Designing a minibinder against a Rozella allomycis pentacotripeptide-repeat region

The target is the pentacotripeptide-repeat region of a PRORP domain-containing protein from Rozella allomycis.

Target sequence: MMHKSIAIEEDIQTSLIRLNALSFLGQSDEIMKIISSTWSIYVKSLSYDKSKPVSSIIHAMNDIMELQKTRYPHENIDAAISSCIDGMGFKKAGYELEEMWMKLKKSYVLNENAYNSAIEAFCRLKKQGRVIDLLVEMKKNKINLNDKTIYSFSVFLKDAHPNVYKEALDKIKE

Starting binder: MSRRRRRRLRRRARMFVRVQRSLSPEEFIELARELASVSSEEDLEEVREKFGLSKDEASALVQMFEMAARASRR

The predicted pose of the binder on its target:
Amino acid sequence: MMHKSIAIEEDIQTSLIRLNALSFLGQSDEIMKIISSTWSIYVKSLSYDKSKPVSSIIHAMNDIMELQKTRYPHENIDAAISSCIDGMGFKKAGYELEEMWMKLKKSYVLNENAYNSAIEAFCRLKKQGRVIDLLVEMKKNKINLNDKTIYSFSVFLKDAHPNVYKEALDKIKE
Amino acid sequence: MSRRRRRRLRRRARMFVRVQRSLSPEEFIELARELASVSSEEDLEEVREKFGLSKDEASALVQMFEMAARASRR
């Protein structure tokens, strides 16, 4: 068999070779990890794109939640949730963020990363009092308050809102 | 990551989710397993037709599976 010059799409050919070399995609657990990762990638790509409106994030997140609830109930959605909250903060979508936050809390047990994303998002929205509400909620739900949490509100509050900053630090110590 | 690369990634992820919505979880898992055994464009075309995918959808799935599987190995 002689070598032939083939004008096949290089991206697809390369991807096929790499996929075969990985050989573990036949396992359900690995497929589920890929699904979870893809959901996060989709939402994140909308959140970080200046040209995409907050409605695109909402539609994508609603589609993913429906998939998770009705077809993939064991799939982890946490990274997509955090990316969604981040995006709403970036787009200054205060009413949409509050609505989505309540919707997510009804459906899921939110983790440390979701709360840290919410803290940063509300700071961007200049809703500094919500940071205190979130810290109280984290303590009530026994979510660990760590250095990442302190960093999240410190960047926004320490110089510009020192009274709120002090109150936030006090809540961590309680 | 470049602006062009981000747009391609978004398109692929959107197509992946569209295919998920059009198939049952069992069908989607079987699709993934069949894609893992594809070694040529002819094999890919057979899988694509079997599951009713467009060429763009099949390409997006292969590329998303490859990329995500590489990320999950670490």

All structures and binding outcomes here are computed predictions, not laboratory measurements.

1. Q: What do R10K, L23K, A32Q and S40P do to the starting binder, our first reference? A: The predicted effect is strongly negative, and the variant cannot be placed reliably. In the reference, binder R10 forms a salt bridge with target D49, L23 hydrogen-bonds through the backbone to target R71, and A32 sits against target I31. Glutamine may crowd that last contact, or proline may distort the binder's loop, but the edits cannot be separated.

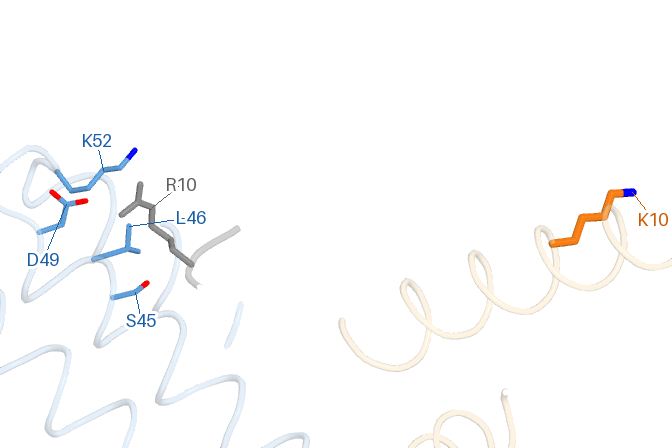
R10K overlaid on the reference pose near target S45, L46, D49 and K52, with the old side chain gray, the new one orange and target residues blue. The close-ups each come from a single predicted structure, whose polar contacts are dashed; the text goes by what most predictions agree on, which may be fewer bonds.

2. Q: How does S22T, at the end of the binder's first helix, fare? A: Its predicted effect is positive, and it becomes the reference. Serine and threonine both only graze target R71, so the contacts do not explain the gain.

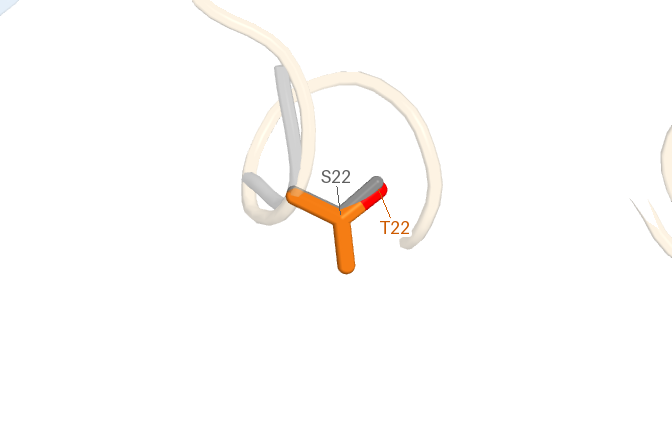
S22T, with no target residue near enough to be drawn.

3. Q: What follows from L44Q in the third helix? A: A large negative effect is predicted. Glutamine still meets target L16, as leucine did, but binder R33 loses its hydrogen bond to target S28, and binder E66 leaves target S15. A polar amide probably suits this hydrophobic spot poorly and may unsettle the neighboring helices.

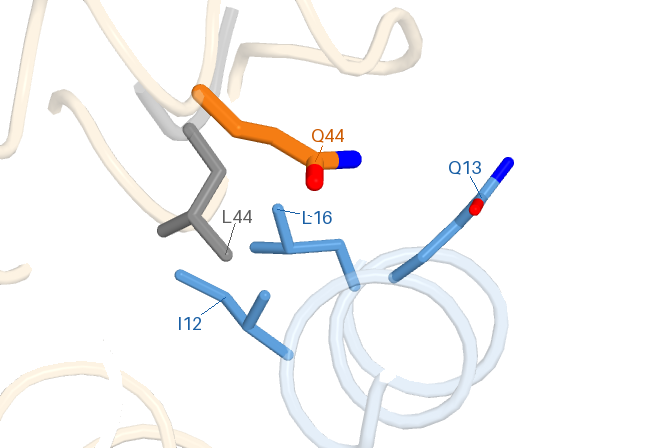
L44Q with target I12, Q13 and L16.

4. Q: What happens with F16I, V19A, Q20F and R21A, all in the first helix? A: The predicted effect is very negative, leaving no dependable binding arrangement. Binder F16 had rested on target I34, I35 and T38, Q20 had hydrogen-bonded to target W39, and R21 had formed salt bridges with target D63 and E66. V19 had no lasting contact. The new side chains cannot make those polar bonds, though which loss matters is unresolved.

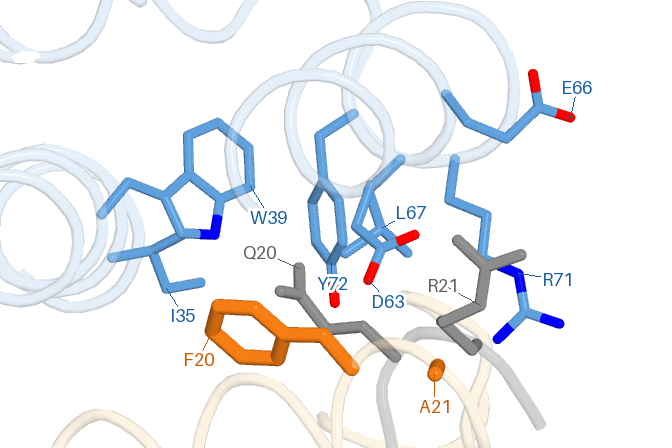
Q20F and R21A with target I35, W39, D63, E66, L67, R71 and Y72.

5. Q: Where do R6A, R10V, A69K and R73Q take the design? A: In a positive direction, by prediction, and all four carry forward. Binder A6 now nestles against target Y48 and D49. V10 keeps contact with target S45 and L46, while binder R7 takes over the salt bridge to D49. K69 pairs with target E30, and Q73 hydrogen-bonds to the backbone of target L22. Smaller side chains may seat the first helix better, but the credit belongs to the group.

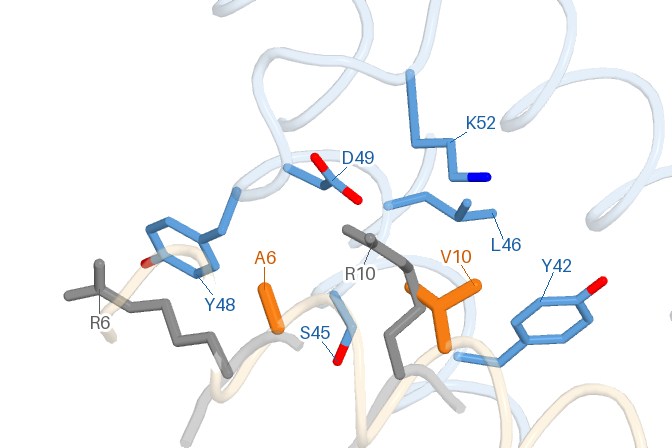
R10V and R6A with target Y42, S45, L46, Y48, D49 and K52.

6. Q: What comes of Q20V, L23E, A68L and R70S? A: The predicted effect is sharply negative, and the binder's position becomes uncertain. Valine cannot supply Q20's hydrogen bond to target W39, and leucine may be too large where A68 met target I34. L23's backbone bond to target R71 need not depend on its side chain. Removing R70 should ease repulsion from target R18, but any benefit is hidden.

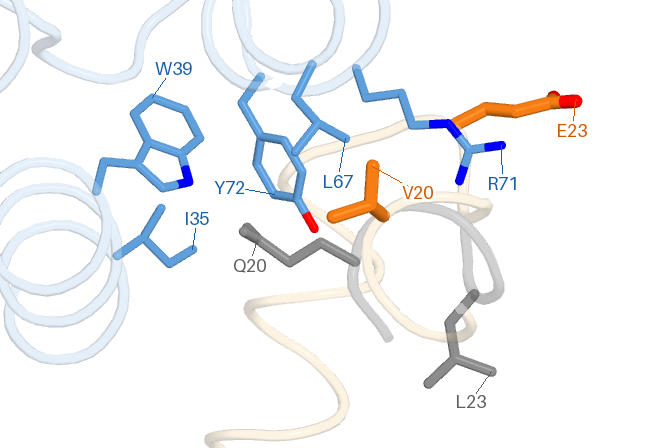
Q20V and L23E overlaid on the reference pose near target I35, W39, L67, R71 and Y72.

7. Q: How do A6R, R8K, R21E and V38A compare with the reference? A: Their predicted effect is heavily negative, with no trustworthy complex to inspect. Binder R21 had lain along target L67, close to the acidic D63 and E66, which could repel a glutamate. Alanine also shortens the side chain that met target L16 from binder position 38. Both explanations are plausible, and neither is isolated.

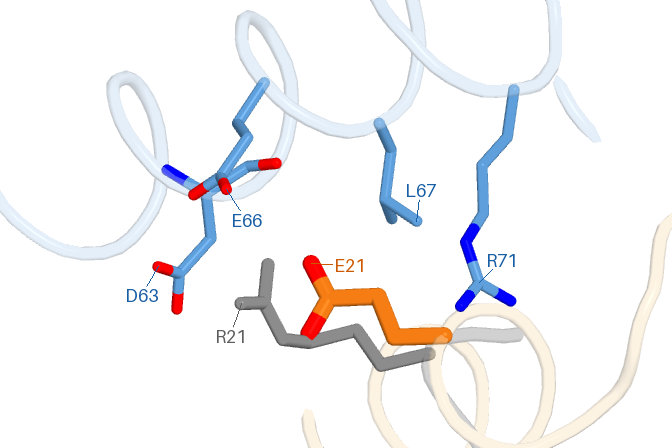
R21E overlaid on the reference pose near target D63, E66, L67 and R71.

8. Q: What does F28W do in the second helix? A: This edit has a large negative predicted effect. Tryptophan contacts target I35 just as phenylalanine did, and the distant salt bridge from binder R7 to target D49 disappears. That says little about the cause, although the larger ring may fit poorly between binder and target.

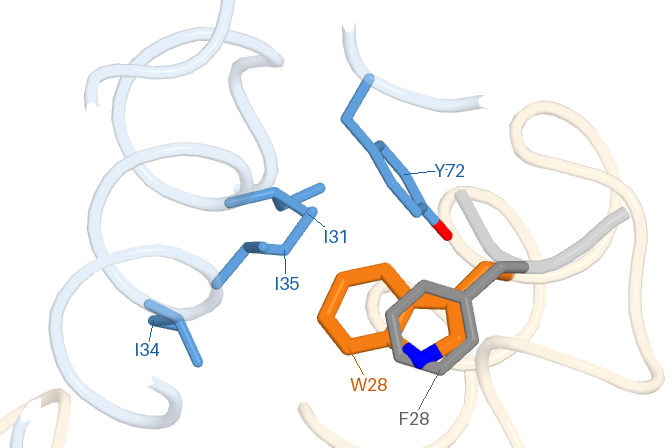
F28W with target I31, I34, I35 and Y72.

9. Q: What is the result of Q20Y, T22H, Q63K and E66M? A: The prediction is strongly negative, and no convincing docking emerges. Binder T22 and Q63 had only fringe contacts, while E66 lay against target R18 and L19. Methionine removes an acid beside that arginine. Tyrosine may be too bulky for Q20's place among target W39, L67 and Y72, though the other edits cloud that inference.

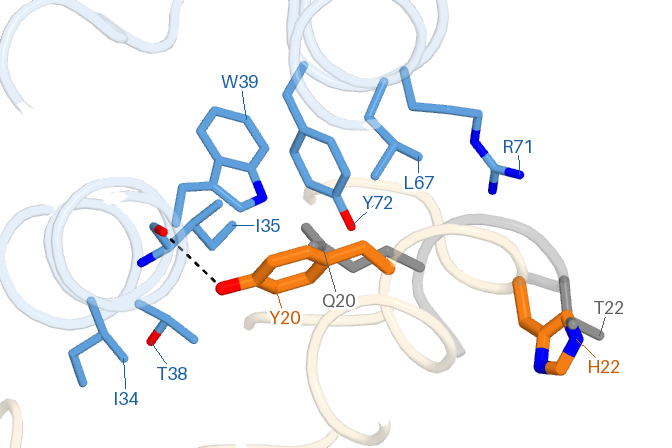
Q20Y and T22H with target I34, I35, T38, W39, L67, R71 and Y72.

10. Q: How does the binder respond to R8K, F16H, M64Q and E66D? A: The predicted effect is negative by a wide margin. Binder H16 and Q64 both hydrogen-bond to target T38, and D66 forms a salt bridge with target R18. However, position 16 loses target I34 and I35, and position 64 loses target I41. K8 stays clear of the interface. The new polar bonds seem not to repay the lost hydrophobic contact.

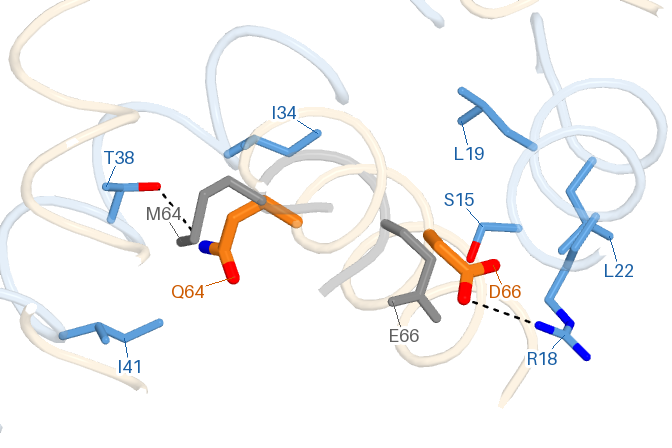
E66D and M64Q with target S15, R18, L19, L22, I34, T38 and I41.

11. Q: What about A6R, R8K, L9Y and V10Q? A: The predicted effect is neutral, so the reference stays. Binder R6 contacts target S45 and Y48, and Y9 keeps leucine's contact with target I41. Q10 adds hydrogen bonds to target D49 and the backbone of S45, while binder M1 leaves target Y48. This end of the helix appears tolerant, which also makes A6R and R8K less likely causes of the decline in variant 7.

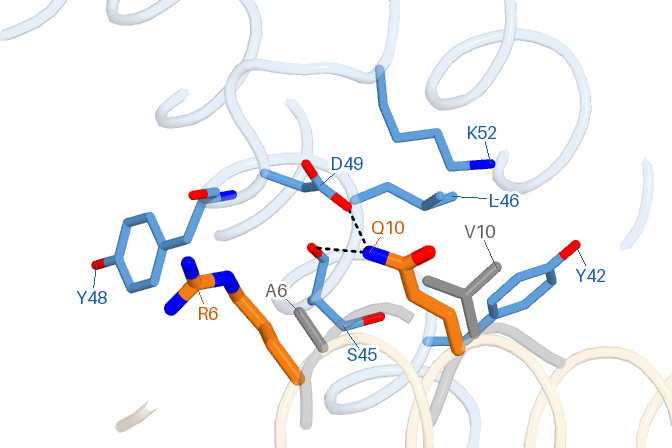
V10Q and A6R with target Y42, S45, L46, Y48, D49 and K52.

12. Q: And R8N on its own? A: The predicted effect is essentially nil, and the edit is not kept. Neither side chain holds a steady target contact. Elsewhere, binder L9 gains target S45, while binder R7 and Q73 lose their polar bonds to target D49 and L22, suggesting that those peripheral bonds matter little.

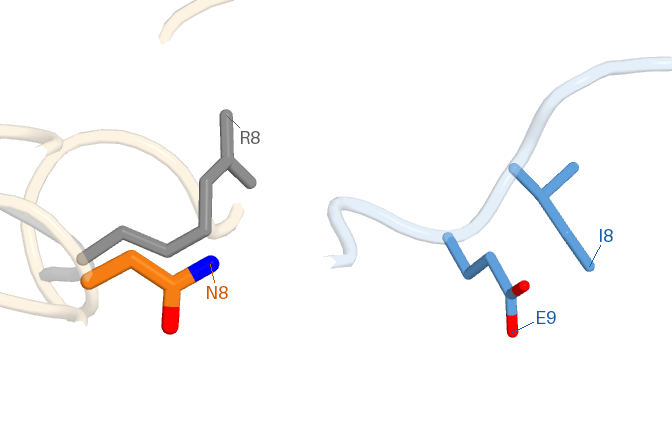
R8N with target I8 and E9.

13. Q: What do R7I, R21S, V38I and E66R bring? A: They bring a large negative predicted effect. Binder I7 cannot form a salt bridge with target D49, S21 no longer reaches target L67, and I38 loses valine's contacts with target L16 and N20. R66 puts a positive charge beside target R18. Repulsion and lost packing could both contribute.

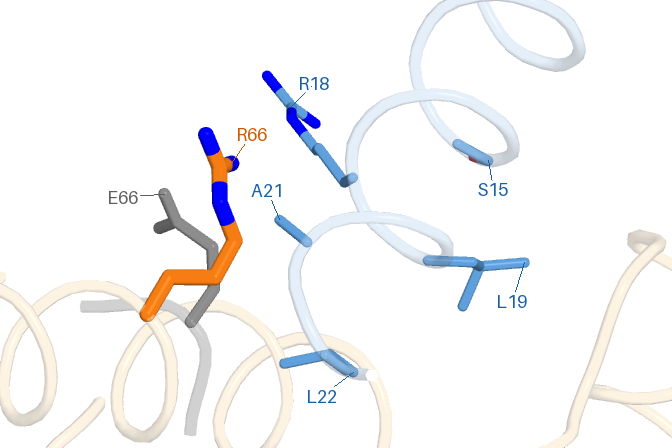
E66R with target S15, R18, L19, A21 and L22.

14. Q: How do R3H, R21F, A36M and E66D turn out? A: Their predicted effect is positive, making this the new reference. Binder F21 spreads across target D63, E66 and L67 and keeps the backbone bond to R71. M36 meets target I31, where alanine met F24, and H3 stays against target K50. D66 hydrogen-bonds to target S15 and forms a salt bridge with R18. Since E66D also appeared in variant 10, it evidently guarantees no gain by itself.

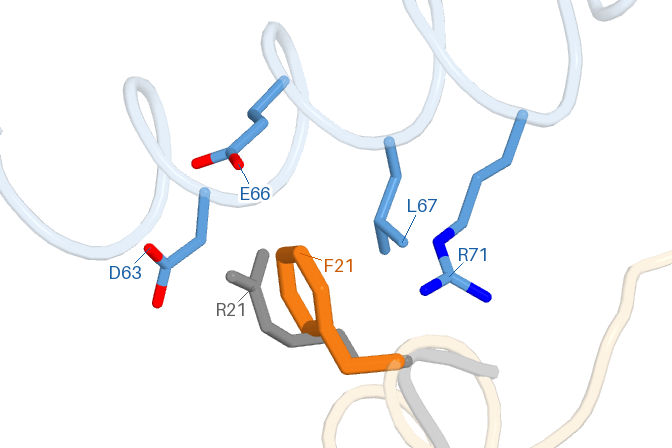
R21F with target D63, E66, L67 and R71.

15. Q: What is the effect of R7Y, I29F, Q63N and S72A? A: It is predicted to be about neutral, and the reference is unchanged. Binder F29 extends from target I31 to S28, M32, I35 and Y72. Meanwhile Y7 only brushes target D49, and N63 and A72 lose already faint contacts. The broader contact either adds little or is offset by the other edits.

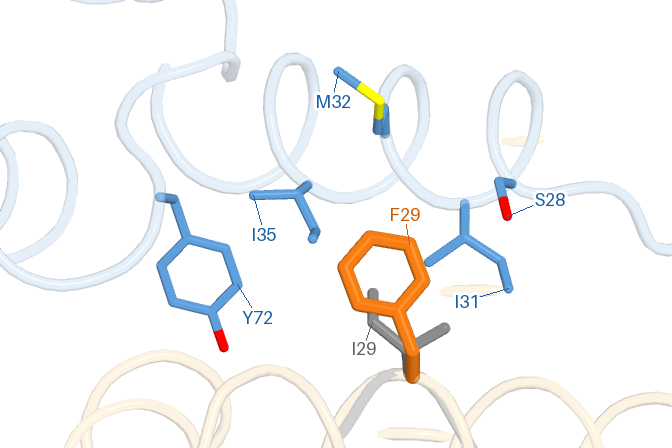
I29F with target S28, I31, M32, I35 and Y72.

16. Q: How does F28K fare? A: The predicted effect is severely negative, and the binder has no well-defined place on the target. Lysine replaces a ring that lay against target I35 with a flexible, charged chain. Together with F28W, this suggests that the site is sensitive to both shape and hydrophobicity.

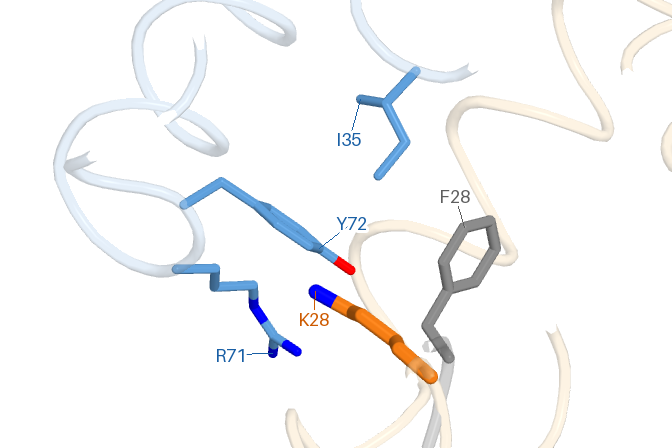
F28K overlaid on the reference pose near target I35, R71 and Y72.

17. Q: What does V17M do in the first helix? A: Its predicted effect is negative. Valine contacted only target Y42, whereas methionine also reaches W39, D63, I64 and L67, and binder R14 gains a hydrogen bond to Y42. The added contacts do not explain the decline, though the longer side chain may crowd the site.

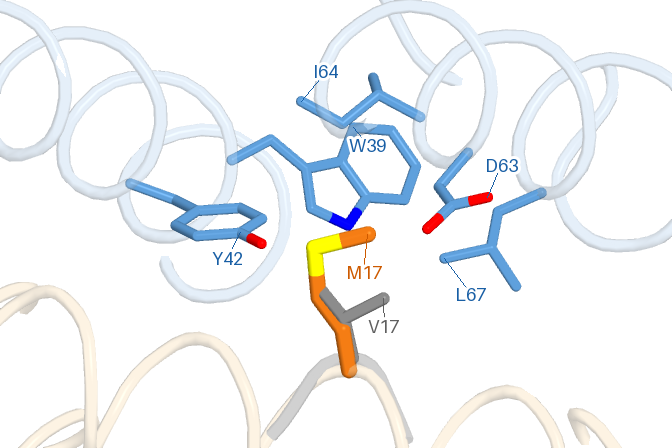
V17M with target W39, Y42, D63, I64 and L67.

18. Q: What follows from R7M, L35K, M36V and K69L? A: A strongly negative effect is predicted, without a reliable bound structure. Binder R7 had contacted target D49, M36 target I31, and K69 target L22, F24 and I34. L35 only skimmed target L19, so a charge there might instead disturb the binder's own core. No single edit can be blamed.

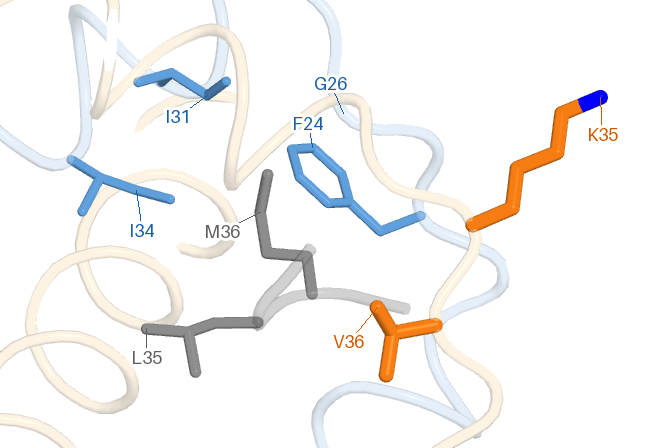
M36V and L35K overlaid on the reference pose near target F24, G26, I31 and I34.

The best design overall is variant 14, which carries R3H, R6A, R10V, R21F, S22T, A36M, E66D, A69K and R73Q. Its predicted effect relative to the start is strongly positive, and its interface is modelled with confidence.

Final binder: MSHRRARRLVRRARMFVRVQFTLSPEEFIELARELMSVSSEEDLEEVREKFGLSKDEASALVQMFDMAKRASQR

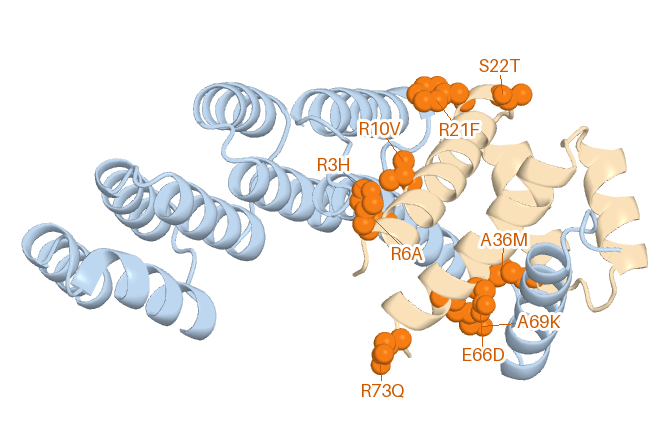
The whole final complex, with the target pale blue, the binder pale orange and side chains that differ from the start as orange spheres.

What does this target want? The predictions favor a hydrophobic center, with binder F16, F28, M64 and F65 covering target I34, I35, T38 and I41. Single edits give the firmest guidance: phenylalanine over tryptophan or lysine at binder position 28, leucine over glutamine at 44, valine over methionine at 17, and threonine over serine at 22.

On evidence from combined edits, the predictions also favor binder Q20 bonding to target W39, a large side chain such as F21 over target L67, and an acid at binder position 66 facing target R18. Binder positions 6 to 10 appear more forgiving. The changes to avoid are polar replacements in the hydrophobic center, extra bulk at positions 17 and 28 and, less certainly, like charges facing target R18 or D63 and E66. Additional contacts alone do not reliably improve predicted binding.